# Nanobody variants against a MerR family regulator

Our target is a MerR family transcriptional regulator from Bacilli.

Target sequence: MHTTDRTIGEAAAHFGLPESTLRYYEKKGLLPGLGRDEAGRRVFSEFHMTLLQVILNLKRTNMPLGSIRQYVEWVVEGEQTTPLRLDMMLKHRQAVLDEIEIMHEALDGIDIKIARYEDRVSGWRKSRTDEENASGEEAAHTSYRKEVHP

Starting nanobody, numbered sequentially along the chain: EVQLVESGGGLVQPGGSLTLSCAASGFTSDYNIEAWYRQAPGKKRELVAYIFEDGSTNYMDSVKGRFTISRDNAKNSVYLQMNSLRAEDTAVYYCAKTVEIPRGRYQSYQRYWGQGTLVTVSS

Predicted starting complex, target first:
Amino acid sequence: MHTTDRTIGEAAAHFGLPESTLRYYEKKGLLPGLGRDEAGRRVFSEFHMTLLQVILNLKRTNMPLGSIRQYVEWVVEGEQTTPLRLDMMLKHRQAVLDEIEIMHEALDGIDIKIARYEDRVSGWRKSRTDEENASGEEAAHTSYRKEVHP
Amino acid sequence: EVQLVESGGGLVQPGGSLTLSCAASGFTSDYNIEAWYRQAPGKKRELVAYIFEDGSTNYMDSVKGRFTISRDNAKNSVYLQMNSLRAEDTAVYYCAKTVEIPRGRYQSYQRYWGQGTLVTVSS
């Protein structure tokens, strides 16, 4: 056993994942060639730890499972598949950039809502103060306040 | 519904030539990676050659200069021309096609395999 080999528990702890997630990844073909120790326990080599980090980055950026499996299959097939892997990653990079732009546009919309609600809240506080200083016969809940509705 | 069918395998003497064919049917993807793999007895399946949608190709070192992968879109077919065959080229040869399947704004890759065709190089 190499000094860098890990049990499934150690690998799971390293990545902050449940052991069941790593068993699921093995079942789905994402962890090829896992060895077993004398007790029949899974052995995660340095290769597997490196591969897991890549898999998690790909999952975190919403790469479909089928594509992650194809990537892993190409890794196992050897260095001649490097151009295929590069092409996949360049396309995925663009998909992630497109998603980031969509998220920025959505955030801009949220910021507009925040600014409008800040103005409304400021106006409601001002209106309530003015009503308390005047006659007070109008609680301006309906004349100055807008209900919070989209 | 999708299908890959290899043909062209057989027995050949060292130094001889063979052309393998792979006919594809039922595929609708705009993006395809087409490849030939081989598996010799007792060995792992290995990638021999592939061709991208744009026509660019790649070969394993031991076959460079002897093998040529090509594609005929009109016939939905991919070919492997094998020249200067050697005993170590003896294997079952498999056609493979990897396609992109749209999943929202992402693409999911799926690889399909043919049944294999046997090439035997023997004196």

Every structure and outcome here is a computational prediction, with no assay behind it.

## Trial 1: Q107→H + S108→V

We begin in the nanobody's CDR3 with Q107→H + S108→V, and the modelled interface is essentially unchanged. Histidine keeps the backbone hydrogen bond to target S67, and valine rests against target P64 as serine does. A main-chain bond can survive a change of side chain, which may explain the tolerance. The starting design remains our parent, the best so far.

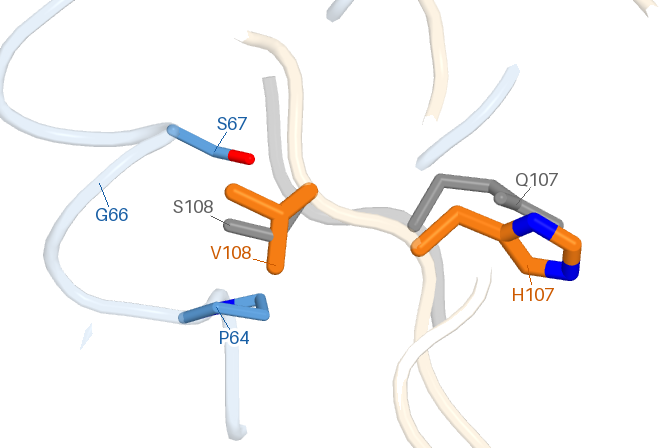
S108→V + Q107→H beside target P64, G66 and S67, with old side chains gray, new ones orange and target residues blue. Throughout, dashed lines are the polar contacts of just the one model drawn; the text goes by what most predictions agree on, which may be fewer bonds.

## Trial 2: Q107→M + R111→Y

With Q107→M + R111→Y, also in CDR3, the modelled interface deteriorates sharply. The parent's R111 lies against target Q70 and forms salt bridges with E73 and E77 on the same helix. Tyrosine has no positive charge to offer them. That is a plausible cause, but the variant cannot be placed reliably, and the methionine may contribute.

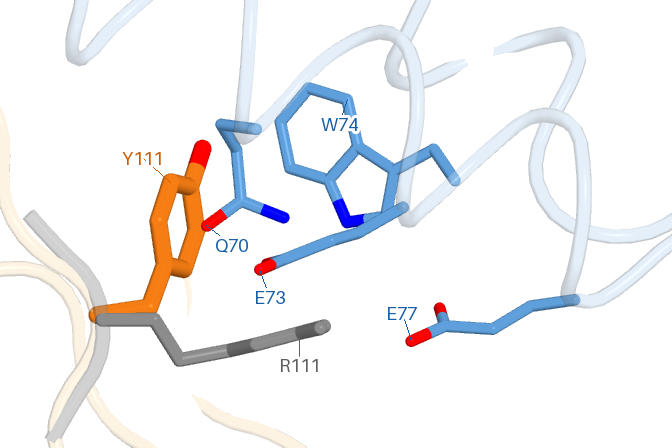
R111→Y near target Q70, E73 and E77, with the variant laid onto the parent's pose.

## Trial 3: Y50→G + Y106→R

Now take Y50→G + Y106→R, in CDR2 and CDR3. The modelled interface holds about level, so we keep the parent. Glycine gives up tyrosine's hydrogen bond to the target's Q80 backbone and its packing on L84, although binder N58 picks up a bond to that backbone. Arginine retains the bond to the target's T61 backbone, adding hydrogen bonds to N62 and H92 and a salt bridge to E99. A gain and a loss may be cancelling.

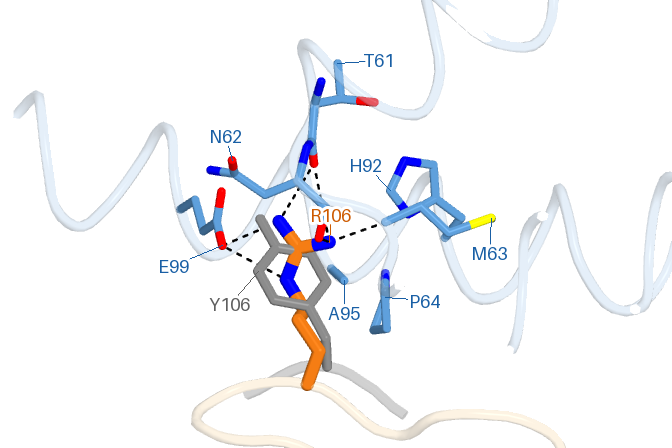
Y106→R among target T61, N62, H92 and E99.

## Trial 4: F52→Y + S108→F

Next comes F52→Y + S108→F, and the modelled interface deteriorates greatly. In the parent, F52 of CDR2 covers target P83 and L84, while S108 meets target P64. A hydroxyl beside that nonpolar patch, or a ring replacing a small serine, could be hard to accommodate. Without a dependable pose, we cannot tell.

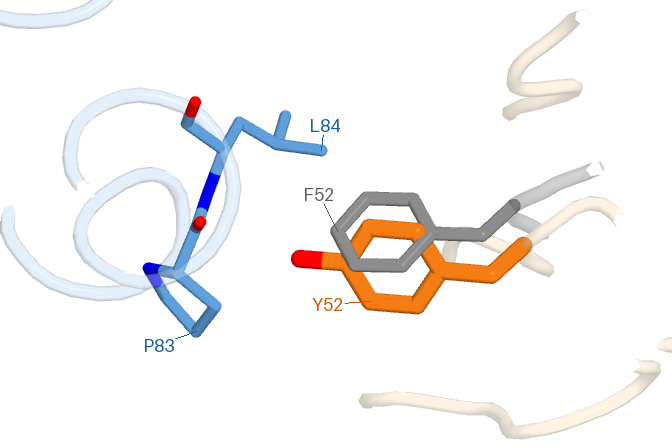
F52→Y beside target P83 and L84.

## Trial 5: F52→M + S108→E + R111→Q

Under F52→M + S108→E + R111→Q, the modelled interface improves greatly, and this becomes the parent. Flexible methionine keeps the packing on target P83 and L84 and extends it to D87. Glutamate still meets target P64, but also reaches G66 and hydrogen-bonds to its backbone.

Notice that glutamine surrenders the salt bridges to target E73 and E77. The other substitutions probably outweigh that loss, though we cannot divide the credit.

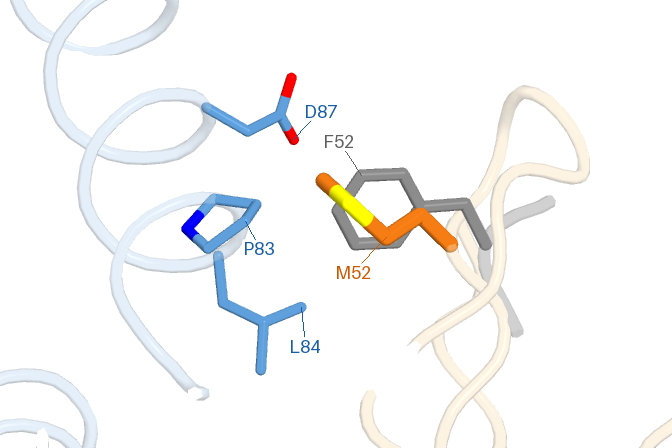
F52→M with target P83, L84 and D87.

## Trial 6: Y31→F + N32→P

Moving to CDR1, we have Y31→F + N32→P, and the modelled interface deteriorates. The parent's Y31 hydrogen-bonds to target D87 and leans on K91. Phenylalanine, lacking the hydroxyl, holds neither contact. Binder position 32 makes no lasting contact either way, though proline could alter the loop. A new salt bridge from binder E53 to target K91 apparently fails to compensate.

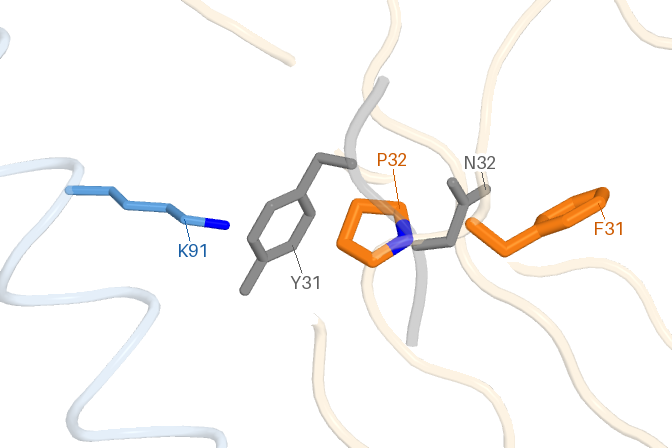
Y31→F + N32→P near target K91, with the parent laid onto the new pose.

## Trial 7: R105→L + Y106→R + E108→K

The CDR3 substitutions R105→L + Y106→R + E108→K make the modelled interface deteriorate severely, leaving no trustworthy pose. Leucine removes the charge that pairs with target E99, and lysine reverses the charge of the residue that bonds to target G66. Since arginine at 106 is tolerated in trial 3, suspicion falls more on its companions, or on the combination.

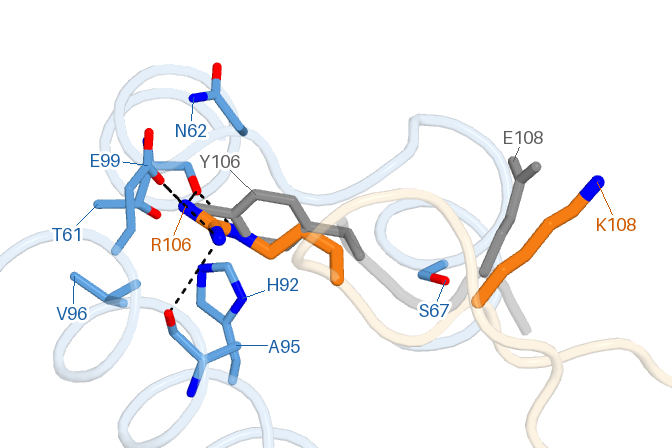
Y106→R + E108→K with target T61, N62, S67 and E99.

## Trial 8: E108→V + Y109→V

What about E108→V + Y109→V? The modelled interface deteriorates by a wide margin. Position 108 keeps target P64 but loses G66. At 109, the backbone bond to target S67 survives, yet valine no longer reaches W74 as the aromatic ring does. Binder I33 also loses touch with that tryptophan. Short, branched side chains seem unable to span this part of the surface.

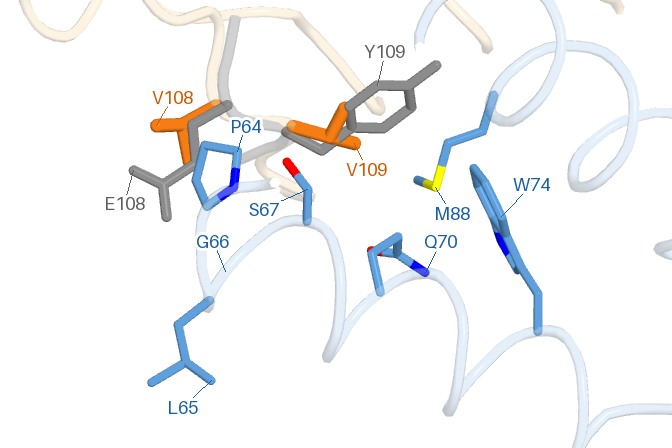
Y109→V + E108→V near target P64, G66, S67 and W74.

## Trial 9: M52→K + N58→T

In CDR2, M52→K + N58→T gives a modelled interface that deteriorates. Lysine gains a salt bridge to target D87 but leaves P83, and binder Y31 loses its own bond to that aspartate. Position 58 only grazes target Q80, before and after. So a new charge pair may be worth less than the packing and hydrogen bonding it displaces.

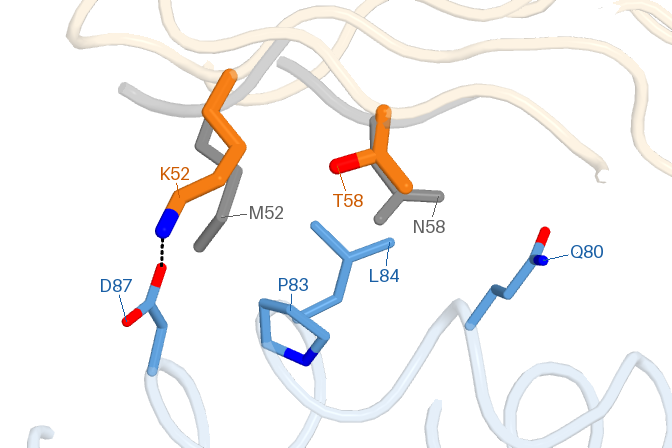
M52→K + N58→T beside target Q80, P83, L84 and D87.

## Trial 10: E100→W + Y106→N + Q111→S

Back in CDR3, with E100→W + Y106→N + Q111→S, the modelled interface deteriorates steeply. Tryptophan lies against target K91 but cannot replace glutamate's salt bridge. Asparagine keeps none of tyrosine's contacts with the target's T61–P64 loop or with helical H92 and A95. Serine does hydrogen-bond to target Q70, seemingly a small return for these losses.

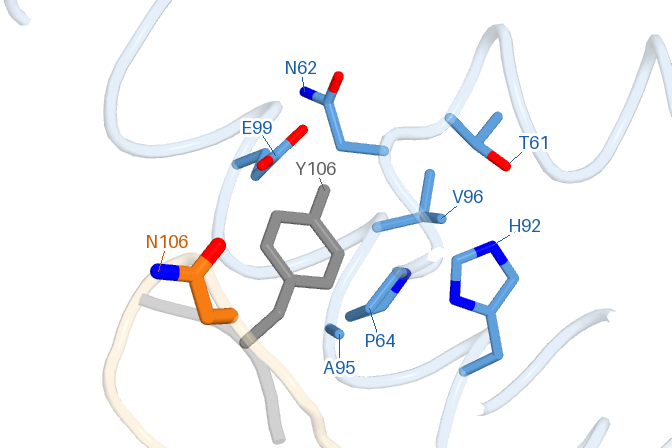
Y106→N among target T61, N62, P64, H92 and A95.

## Trial 11: Y31→N + I33→L + R103→H

Here we have Y31→N + I33→L + R103→H, across CDR1 and CDR3, and the modelled interface deteriorates. Leucine preserves the packing on target W74 and L84, and histidine settles against target P64. Asparagine, however, loses target D87 and K91, while binder E100 now sits near the like-charged D87. Together with trial 6, this suggests that Y31 matters, although neither trial isolates it.

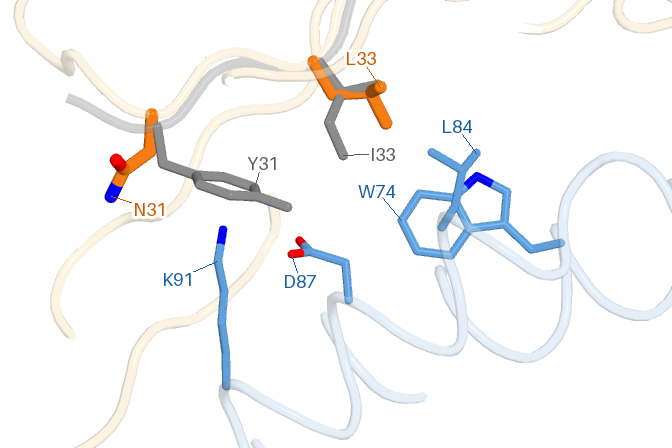
I33→L + Y31→N with target W74, L84, D87 and K91.

## Trial 12: Y50→M + Q107→H + Y109→M

After Y50→M + Q107→H + Y109→M, the modelled interface deteriorates drastically. No convincing pose emerges, so we can only reason from the parent. There, Y50 engages target Q80 and L84, and Y109 spreads across target S67, Q70, W74 and M88. Removing both rings seems a likelier cause than adding the histidine tolerated in trial 1.

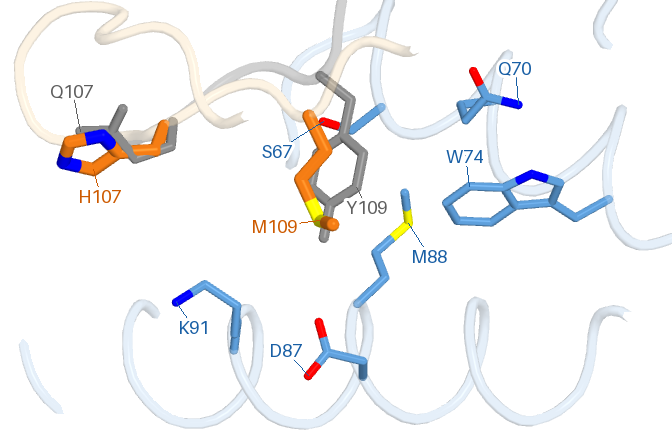
Y109→M + Q107→H near target S67, Q70, W74 and M88.

## Trial 13: Y106→R + Q111→R

Now consider Y106→R + Q111→R. The modelled interface improves by a wide margin, and we carry both forward in a new parent. R106 hydrogen-bonds to the target backbone at T61 and N62 and takes over the salt bridge to target E99 from binder R105. R111 restores the pairing with target E73 and E77, now alongside the binder's M52 and E108.

Arginine plausibly suits both sites because its long stem can pack while its charged tip reaches a carboxylate. How much each contributes remains open.

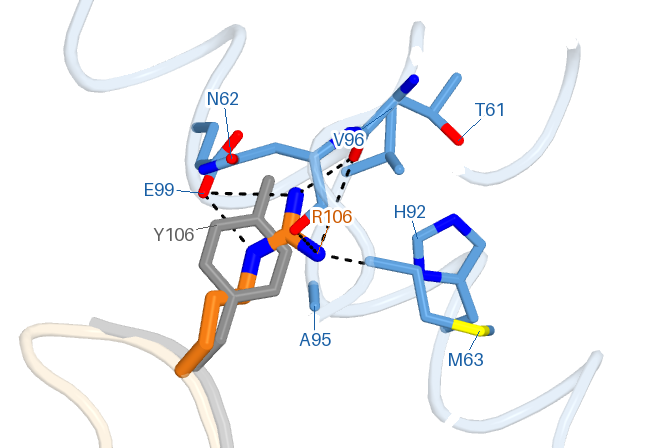
Y106→R beside target T61, N62, A95 and E99.

## Trial 14: Y50→A + R111→G

With Y50→A + R111→G, the modelled interface deteriorates heavily. Alanine loses the bond to target Q80 and only brushes L84, while glycine leaves target E73 and E77 without their salt bridges. Trial 3 absorbs the loss of Y50, albeit with another substitution present, so the missing arginine may be the larger cost.

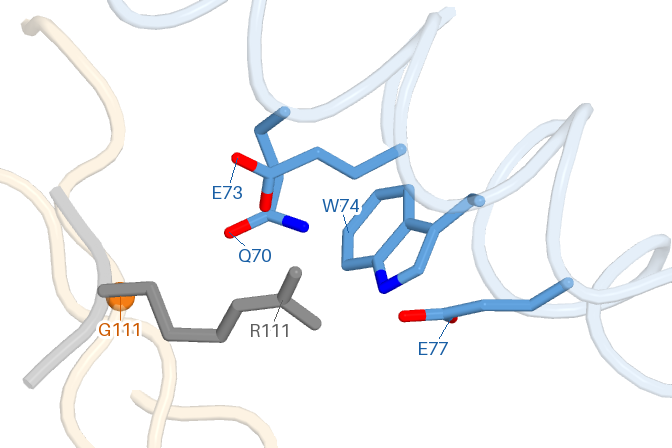
R111→G facing target Q70, E73, W74 and E77.

## Trial 15: Y109→M + R111→N

The pair Y109→M + R111→N sees the modelled interface deteriorate greatly. Methionine preserves much of tyrosine's role, including the backbone bond to target S67 and packing on Q70, W74 and M88, though it no longer packs against S67. Asparagine, short and neutral, merely skims target Q70. Again, the lost salt bridges are the most visible difference.

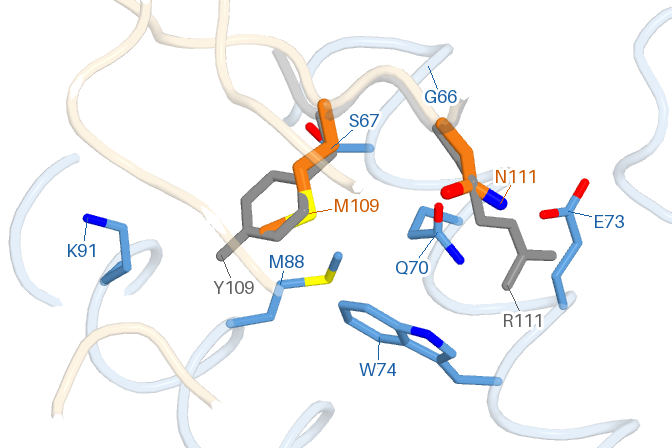
Y109→M + R111→N among target S67, Q70, E73, W74 and M88.

## Trial 16: E100→Y + E108→N + R111→N

For E100→Y + E108→N + R111→N, the modelled interface deteriorates sharply. Each new residue still touches the target: tyrosine at K91, and the asparagines at P64 and Q70. But the salt bridges from positions 100 and 111 disappear, as does the bond to target G66, and the binder's framework Y37 lets go of target E77. Contact alone appears a poor replacement for matched charges.

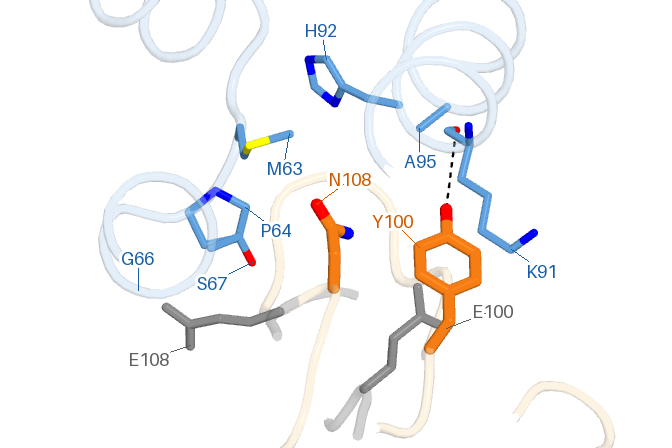
E108→N + E100→Y near target P64, G66 and K91.

## Trial 17: T98→N + Q107→N + R111→Q

We turn to T98→N + Q107→N + R111→Q, all in CDR3, where the modelled interface deteriorates severely. Position 98 trades packing on target Q70 for a hydrogen bond, and 107 stays marginal. Glutamine at 111 forfeits the salt bridges to target E73 and E77. That probably hurts, although trial 5 shows that a design can advance despite the same loss, and the other substitutions may share the blame.

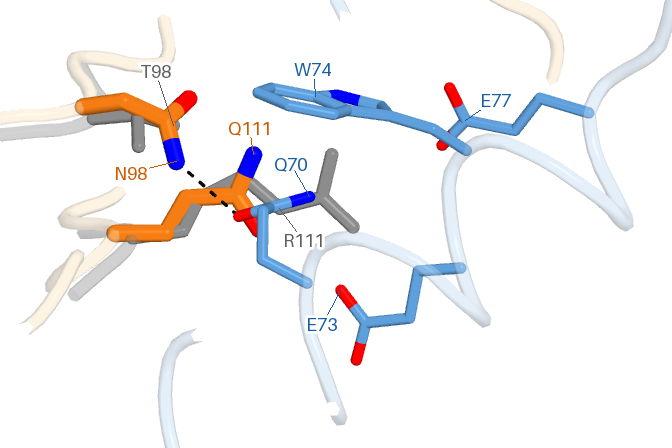
R111→Q + T98→N beside target Q70, E73 and E77.

## What the predictions favor

The best design overall comes from trial 13. It differs from the start by F52→M + Y106→R + S108→E, and its modelled interface is greatly improved and confidently predicted.

Final sequence: EVQLVESGGGLVQPGGSLTLSCAASGFTSDYNIEAWYRQAPGKKRELVAYIMEDGSTNYMDSVKGRFTISRDNAKNSVYLQMNSLRAEDTAVYYCAKTVEIPRGRRQEYQRYWGQGTLVTVSS

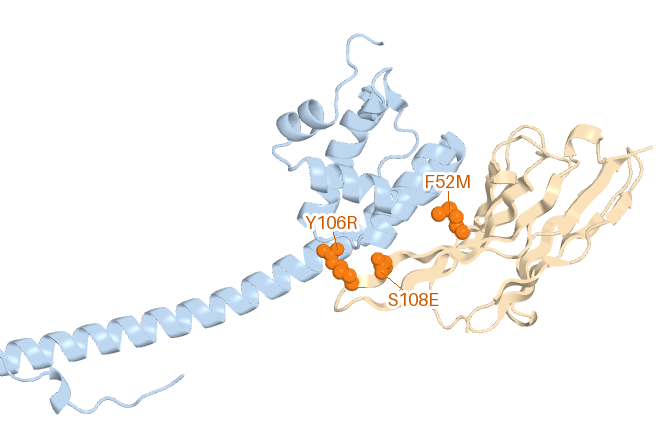
The whole final complex, with the target pale blue, the binder pale orange and side chains that differ from the start as orange spheres.

So what does this target want? In CDR3, the predictions favor long, charged side chains: R111 against target E73 and E77, R106 between the target's T61–N62 backbone and E99, and E100 opposite target K91. Alongside them, they favor glutamate at 108 to reach the target's G66 backbone, and tyrosine at 109 to cover target Q70, W74 and M88.

Outside CDR3, they favor nonpolar packing around target L84 from binder I33 and M52, supported by hydrogen-bonding tyrosines: Y31 to target D87, Y37 to target E77 and the apparently more dispensable Y50 to target Q80.

Because the substitutions come in groups, these preferences are inferences. Still, the predictions argue against shortening 31, 106 or 109, placing lysine at 52 or 108, and giving up the charge at 100 or 111. They favor a binder that meets the target's acidic helices with arginine while keeping its nonpolar surface covered.